# Mutating a minibinder against a ribosomal-protein-serine acetyltransferase

Target, from Alphaproteobacteria (possibly a single domain): MDDTKYNHGIEILIAAFYEAFDNRGGRTVQVDKLRDMFLPEAIVTRSTGIEVDTMTVDSFITPRMRMLSDGTLTDFHEWESGARTFLLRDIACCFSTYEKCGFHKVTPYDGRN

Starting binder, 64 residues: MKKNVKAFVFVLPDKGSAGLFGKKRKEIKIVPYEEVEEELTEEEYEKLKEKILEKVKEILDKLN

The site combined the target's strands around T45 and F95 with helical residues such as I10, I14 and F17. The binder's first strand paired with target A92, C94 and S96, while its helix lay over target F95 and I91.

All structures and binding effects here were computed, and none were measured. Mutations always refer to the binder, and each variant was built on, and compared with, the best design so far.

## The paired strands and the helix

F10V with L53K seemed to leave predicted affinity about where it was, and neither was kept. Valine preserved the backbone hydrogen bond to target A92 but lost contact with target I10 and I14. The lysine rested on target F86 instead of L88.

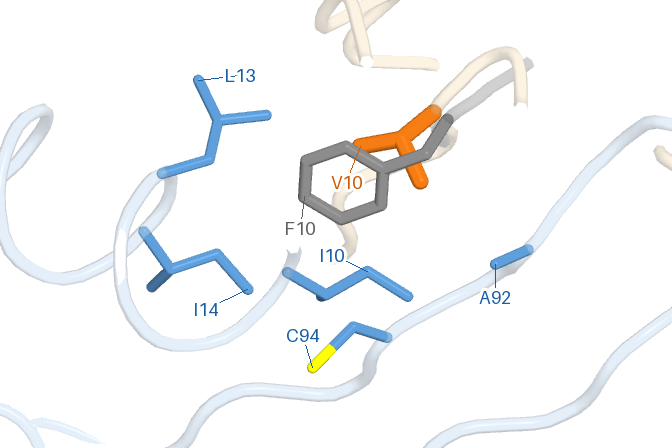
F10V near target I10, L13, I14 and A92, with the old side chain gray, the new one orange and target residues blue. Dashes in these pictures mark polar contacts in a single prediction; the text follows the consensus of the predictions, so the two can differ.

Put simply, N4E with F10Y made the binder stick less tightly in the prediction. No reliable pose emerged. Tyrosine may have pushed a hydroxyl into the greasy patch around target L13, though the new charge near target Y98 could also have mattered.

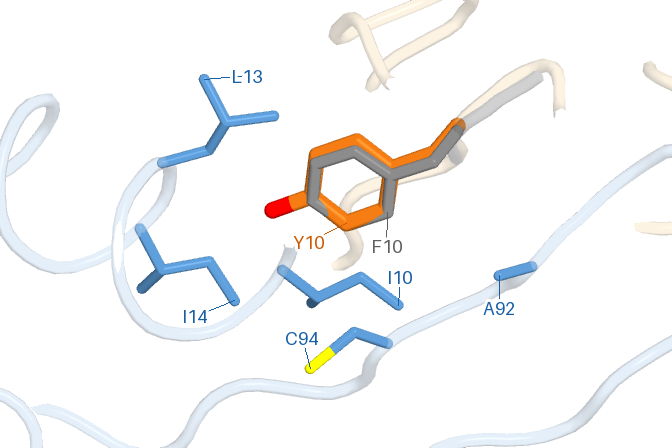
F10Y near target I10, L13 and I14.

In this model, A7V with Y33W appeared to leave the binder no better or worse at binding. Valine sat against target F95 as alanine had. Position 33 gained a backbone hydrogen bond to target T45, but binder K55 lost its bond to that residue.

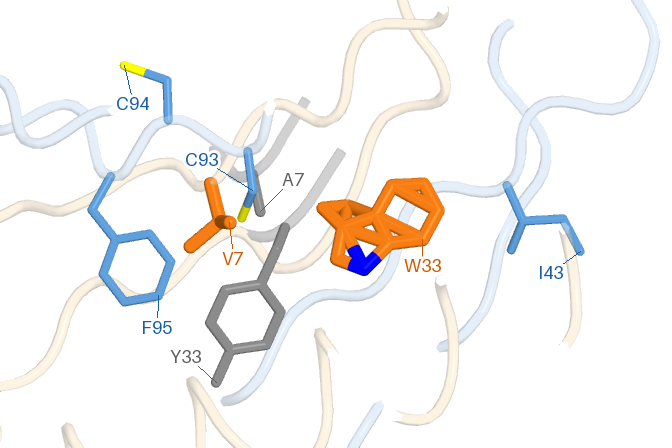
Y33W and A7V near target I43 and F95, with the old binder overlaid on the new pose.

A7S with L12F was likely detrimental to binding, by the prediction. The complex could not be placed confidently. Serine brought polarity beside target F95, and phenylalanine may have overfilled the leucine's spot between target Y6, I91 and A92.

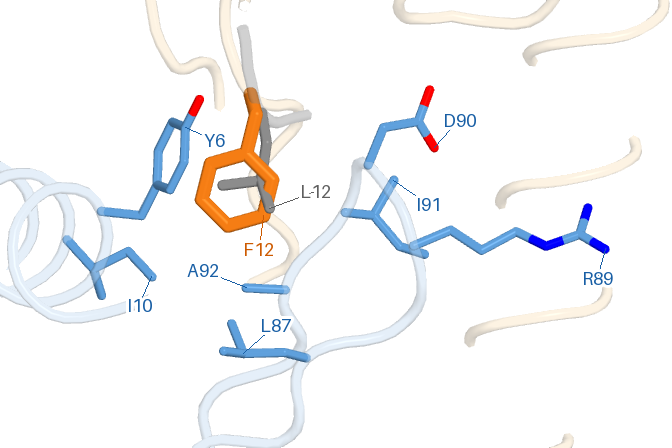
L12F near target Y6, D90, I91 and A92.

E38R with K49M seemed to raise predicted affinity, and both were carried forward. Arginine reached target T48 and G49, where glutamate had made no lasting contact. Methionine stayed on target F95 and traded target F86 for R84. An uncharged chain plausibly suited that aromatic and basic surface better than lysine.

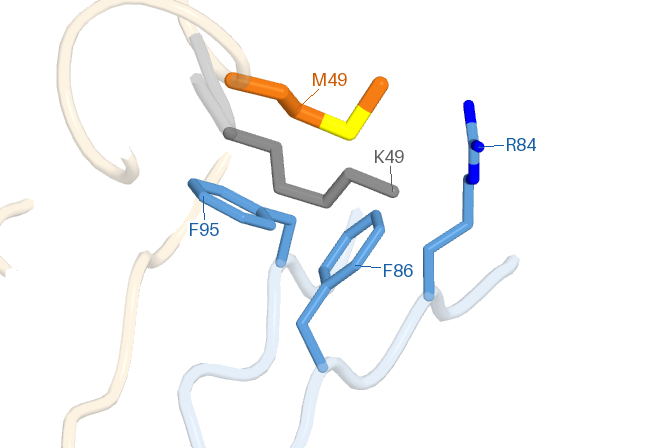
K49M near target R84, F86 and F95, with the old binder overlaid on the new pose.

A7K with F8W was predicted to make the binder stick less tightly. Without a trustworthy pose, I could only infer that lysine was too long or charged beside target F95, or tryptophan too large for the space against target I14 and F17.

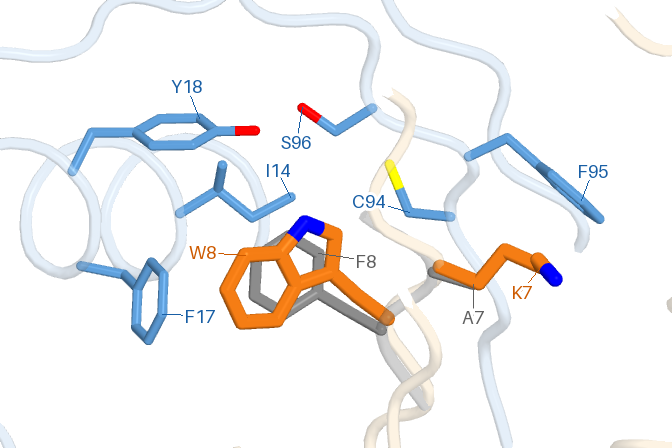
F8W and A7K near target I14, F17 and F95.

In this model, V9I with P32Y left the binder far better at binding, and both were kept. Proline had only grazed target I43, whereas tyrosine lay against target I43 and T45 and hydrogen-bonded to the latter. Isoleucine touched target I91 and C93 more lightly than valine had. Tyrosine looked the likelier contributor, but it was never tried alone.

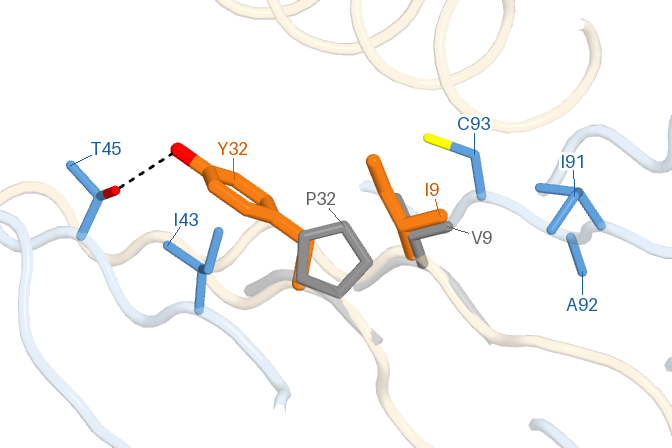
V9I and P32Y near target I43, T45, I91 and C93.

F10V with E34V was computed to be beneficial for binding, and both were carried forward. V10 kept its backbone bond to target A92 and left the target's helix, where binder I28 now met target I10. V34 only brushed target T45, which glutamate had leaned on. Since F10V had earlier appeared in a neutral pair, the gain may have depended on E34V or the changed background.

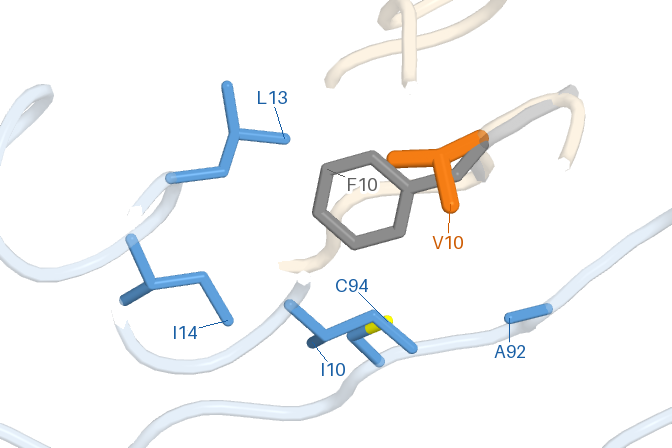
F10V near target I10, L13, I14 and A92.

## The N-terminal end and the loops

N4V with K6F seemed to leave predicted affinity much lower. The strand pairing survived, but position 4 lost an extra hydrogen bond to the backbone of target Y98. Phenylalanine kept lysine's contacts with target F17, Y18 and Y98 while giving up its salt bridge to target E78.

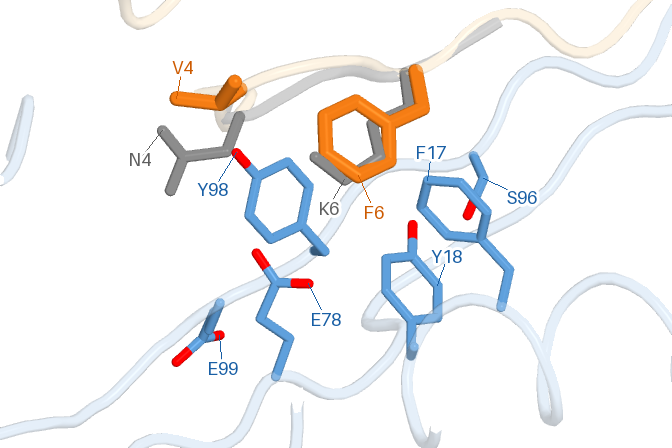
K6F and N4V near target F17, Y18, E78 and Y98.

With K3R and L63M, the binder was predicted to stick just as before. Arginine rested on target T97 as lysine had, and methionine barely reached target R89, so little changed at the interface.

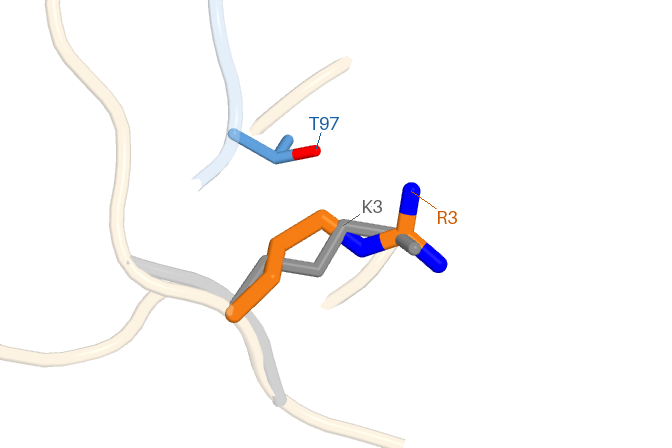
K3R beside target T97.

I28V with R38N appeared to leave the modelled binder no better or worse at binding. Valine held on to target I10 but not G9. Asparagine lost arginine's by now faint contacts with target T48 and G49, suggesting that they were dispensable.

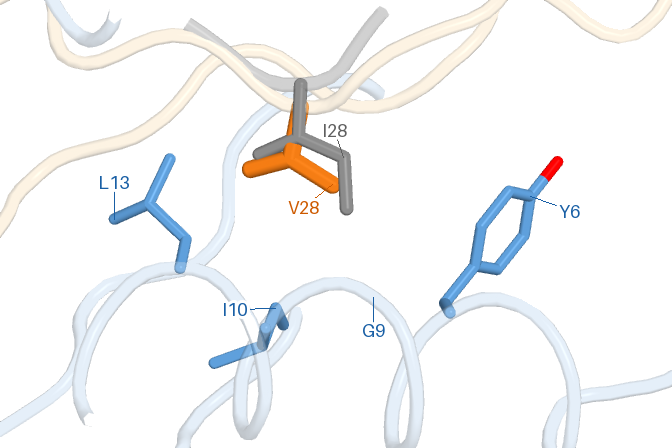
I28V near target G9 and I10.

V5I with A7R was likely very detrimental to binding, according to the model. Arginine left target F95 and took over binder K6's contacts, including target E78, while I5 took N4's place on target Y98. The strand had apparently slipped by one residue, perhaps because arginine could not fit where alanine had.

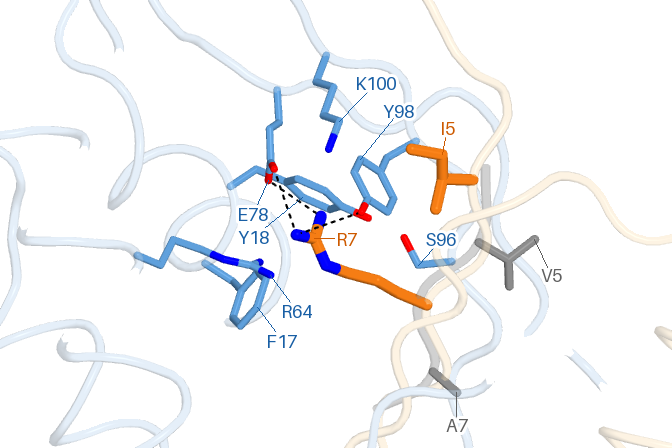
A7R and V5I near target F17, Y18, E78 and Y98.

N4K with R25Y seemed to leave predicted affinity unchanged. Lysine exchanged the extra hydrogen bond to target Y98 for a salt bridge with target E99, and tyrosine settled more fully on target L39. The new contacts brought no net gain.

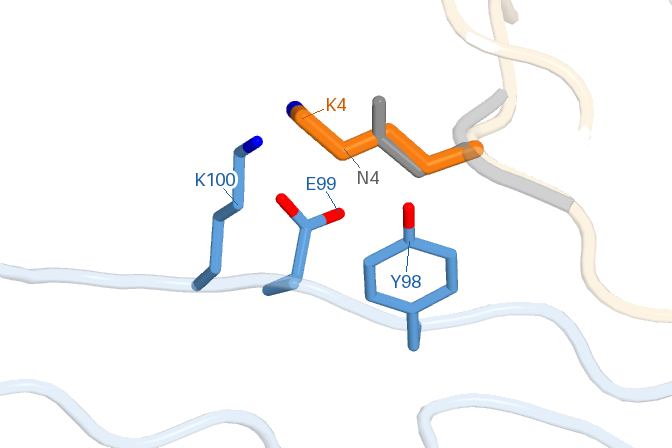
N4K near target Y98, E99 and K100.

## Around target F95 and the strand's ends

Put simply, V5Q with I52T made the modelled binder stick far less tightly. Glutamine hydrogen-bonded to target T97, which valine had only skimmed. Threonine still touched target F95, but a smaller, polar side chain probably covered that ring less well. Binder V11 and L12 also lost some packing.

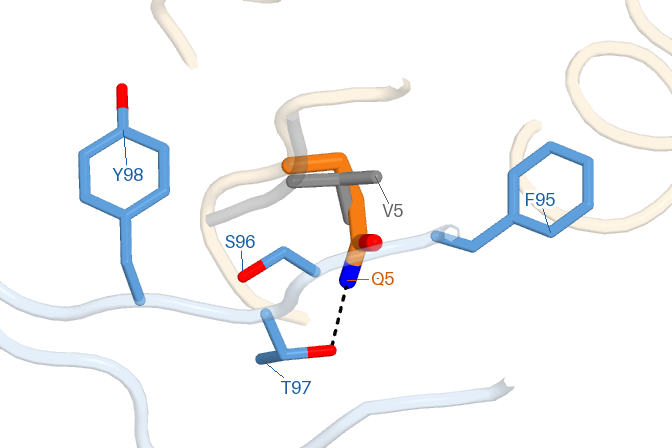
V5Q near target S96, T97 and Y98.

In this model, V5E with K6F left the binder far worse at binding. Glutamate gained a salt bridge to target R84, while position 6 again lost its bridge to target E78. Both variants containing K6F had fallen sharply, which cast suspicion on it without isolating it.

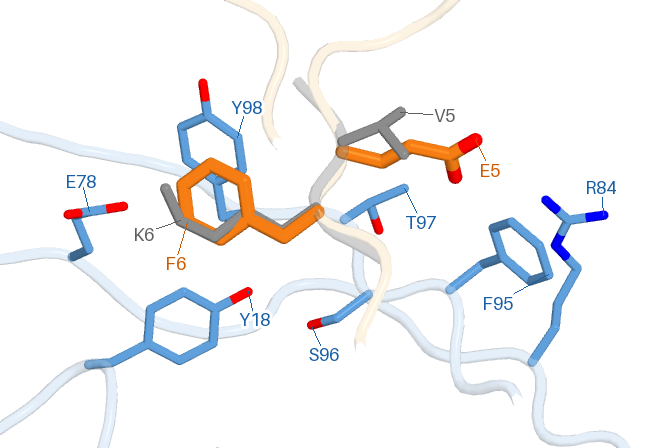
K6F and V5E near target Y18, E78, R84 and F95.

P13F with I28T was likely neutral for binding, by the computation. Phenylalanine lost proline's contacts with target Y6, and threonine only grazed target G9 and I10. These loop contacts apparently mattered little, or new packing by binder V10 and L12 made up for them.

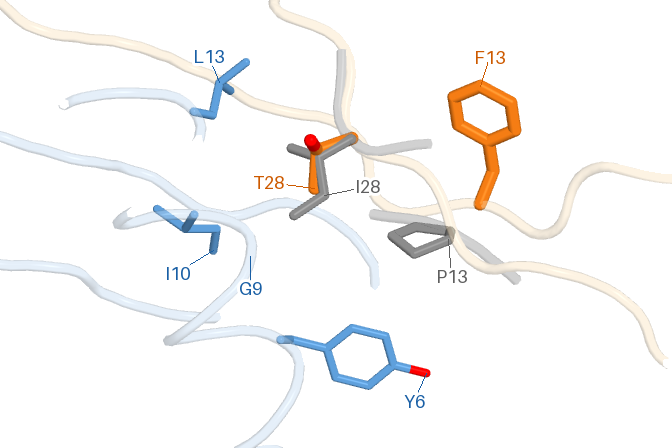
I28T and P13F near target Y6, G9 and I10.

V5W with R38Q seemed to lower predicted affinity. Tryptophan lay on target F95 and T97, and glutamine hydrogen-bonded to target S47 and G49. However, binder Y45 came off target F95, so the large ring may have displaced existing packing.

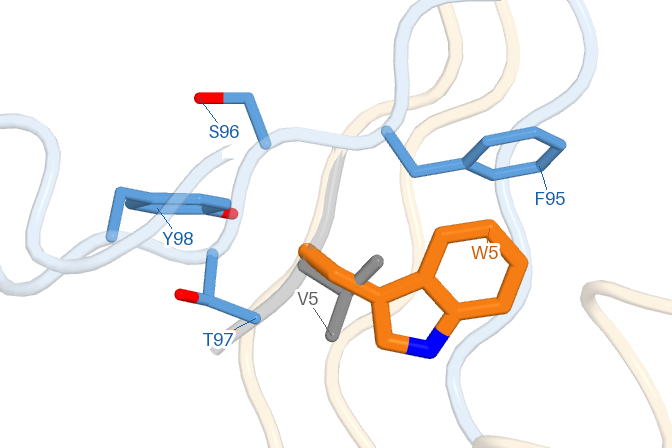
V5W near target F95 and T97.

E27M with I52W was expected to make the binder stick less tightly. Position 27 made no stable contact either way, and tryptophan touched target F95 as isoleucine had. Binder F8, V11 and L12 lost some packing, hinting that the extra bulk disturbed the strand.

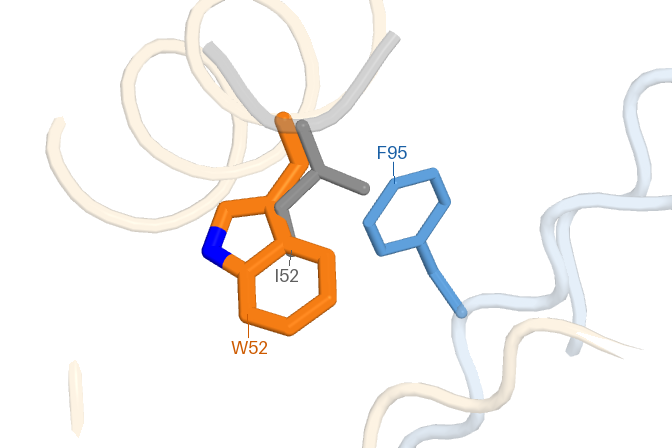
I52W beside target F95.

In this model, N4M with K6V appeared to leave the binder no better or worse at binding. Both positions kept their backbone pairing, although valine lost target F17, Y18 and the E78 salt bridge. Losing that bridge therefore seemed insufficient to explain the K6F variants, where the ring's bulk or the accompanying mutations may have been responsible.

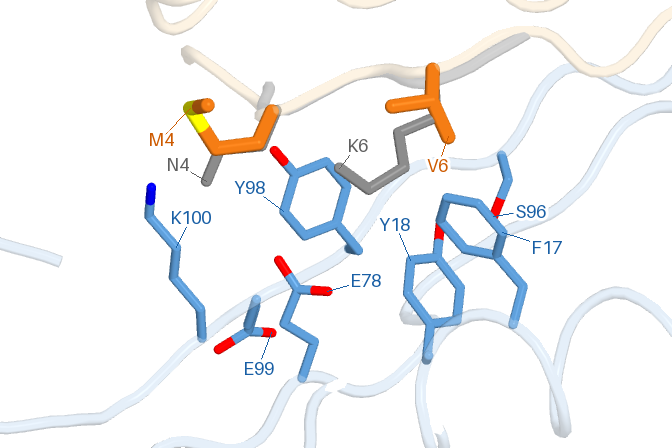
K6V and N4M near target F17, Y18, E78 and Y98.

## What the predictions favored

The best design overall carried V9I, F10V, P32Y, E34V, E38R and K49M. It was predicted to bind far better than the start, with a confidently modelled interface.

Final binder: MKKNVKAFIVVLPDKGSAGLFGKKRKEIKIVYYVEVERELTEEEYEKLMEKILEKVKEILDKLN

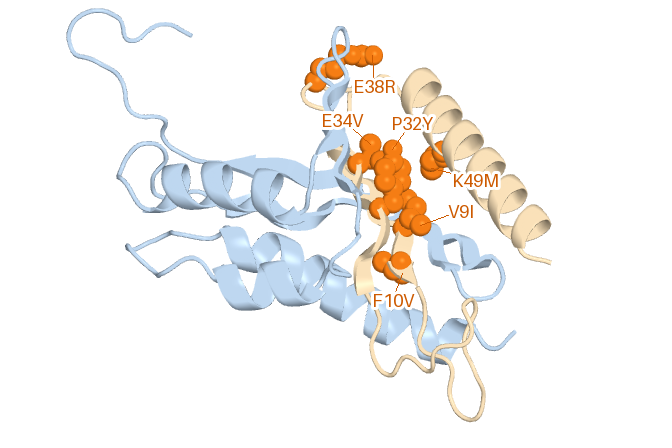
The final complex, with the target pale blue, the binder pale orange and side chains that differ from the start as orange spheres.

The predictions favored backbone pairing along two target strands: binder positions 4 to 12 against target D90 to Y98, and binder positions 31 to 37 against target I43 to S47. The best design placed F8 against target I14 and F17, L12 against target Y6 and I91, and Y32 where it could both pack and hydrogen-bond at target T45.

Around target F95, the model preferred a small nonpolar residue at binder position 7 and medium hydrophobic ones at 49 and 52. Valine was enough at 10, and lysine or valine served at 6. Binder positions 3, 13, 25, 28 and 63 looked tolerant.

Since mutations came in pairs, the warnings were inferences. The predictions argued against polar or charged residues at binder position 7, phenylalanine at 6 or 12, tryptophan at 8, tyrosine at 10, threonine or tryptophan at 52, and anything larger than valine at 5.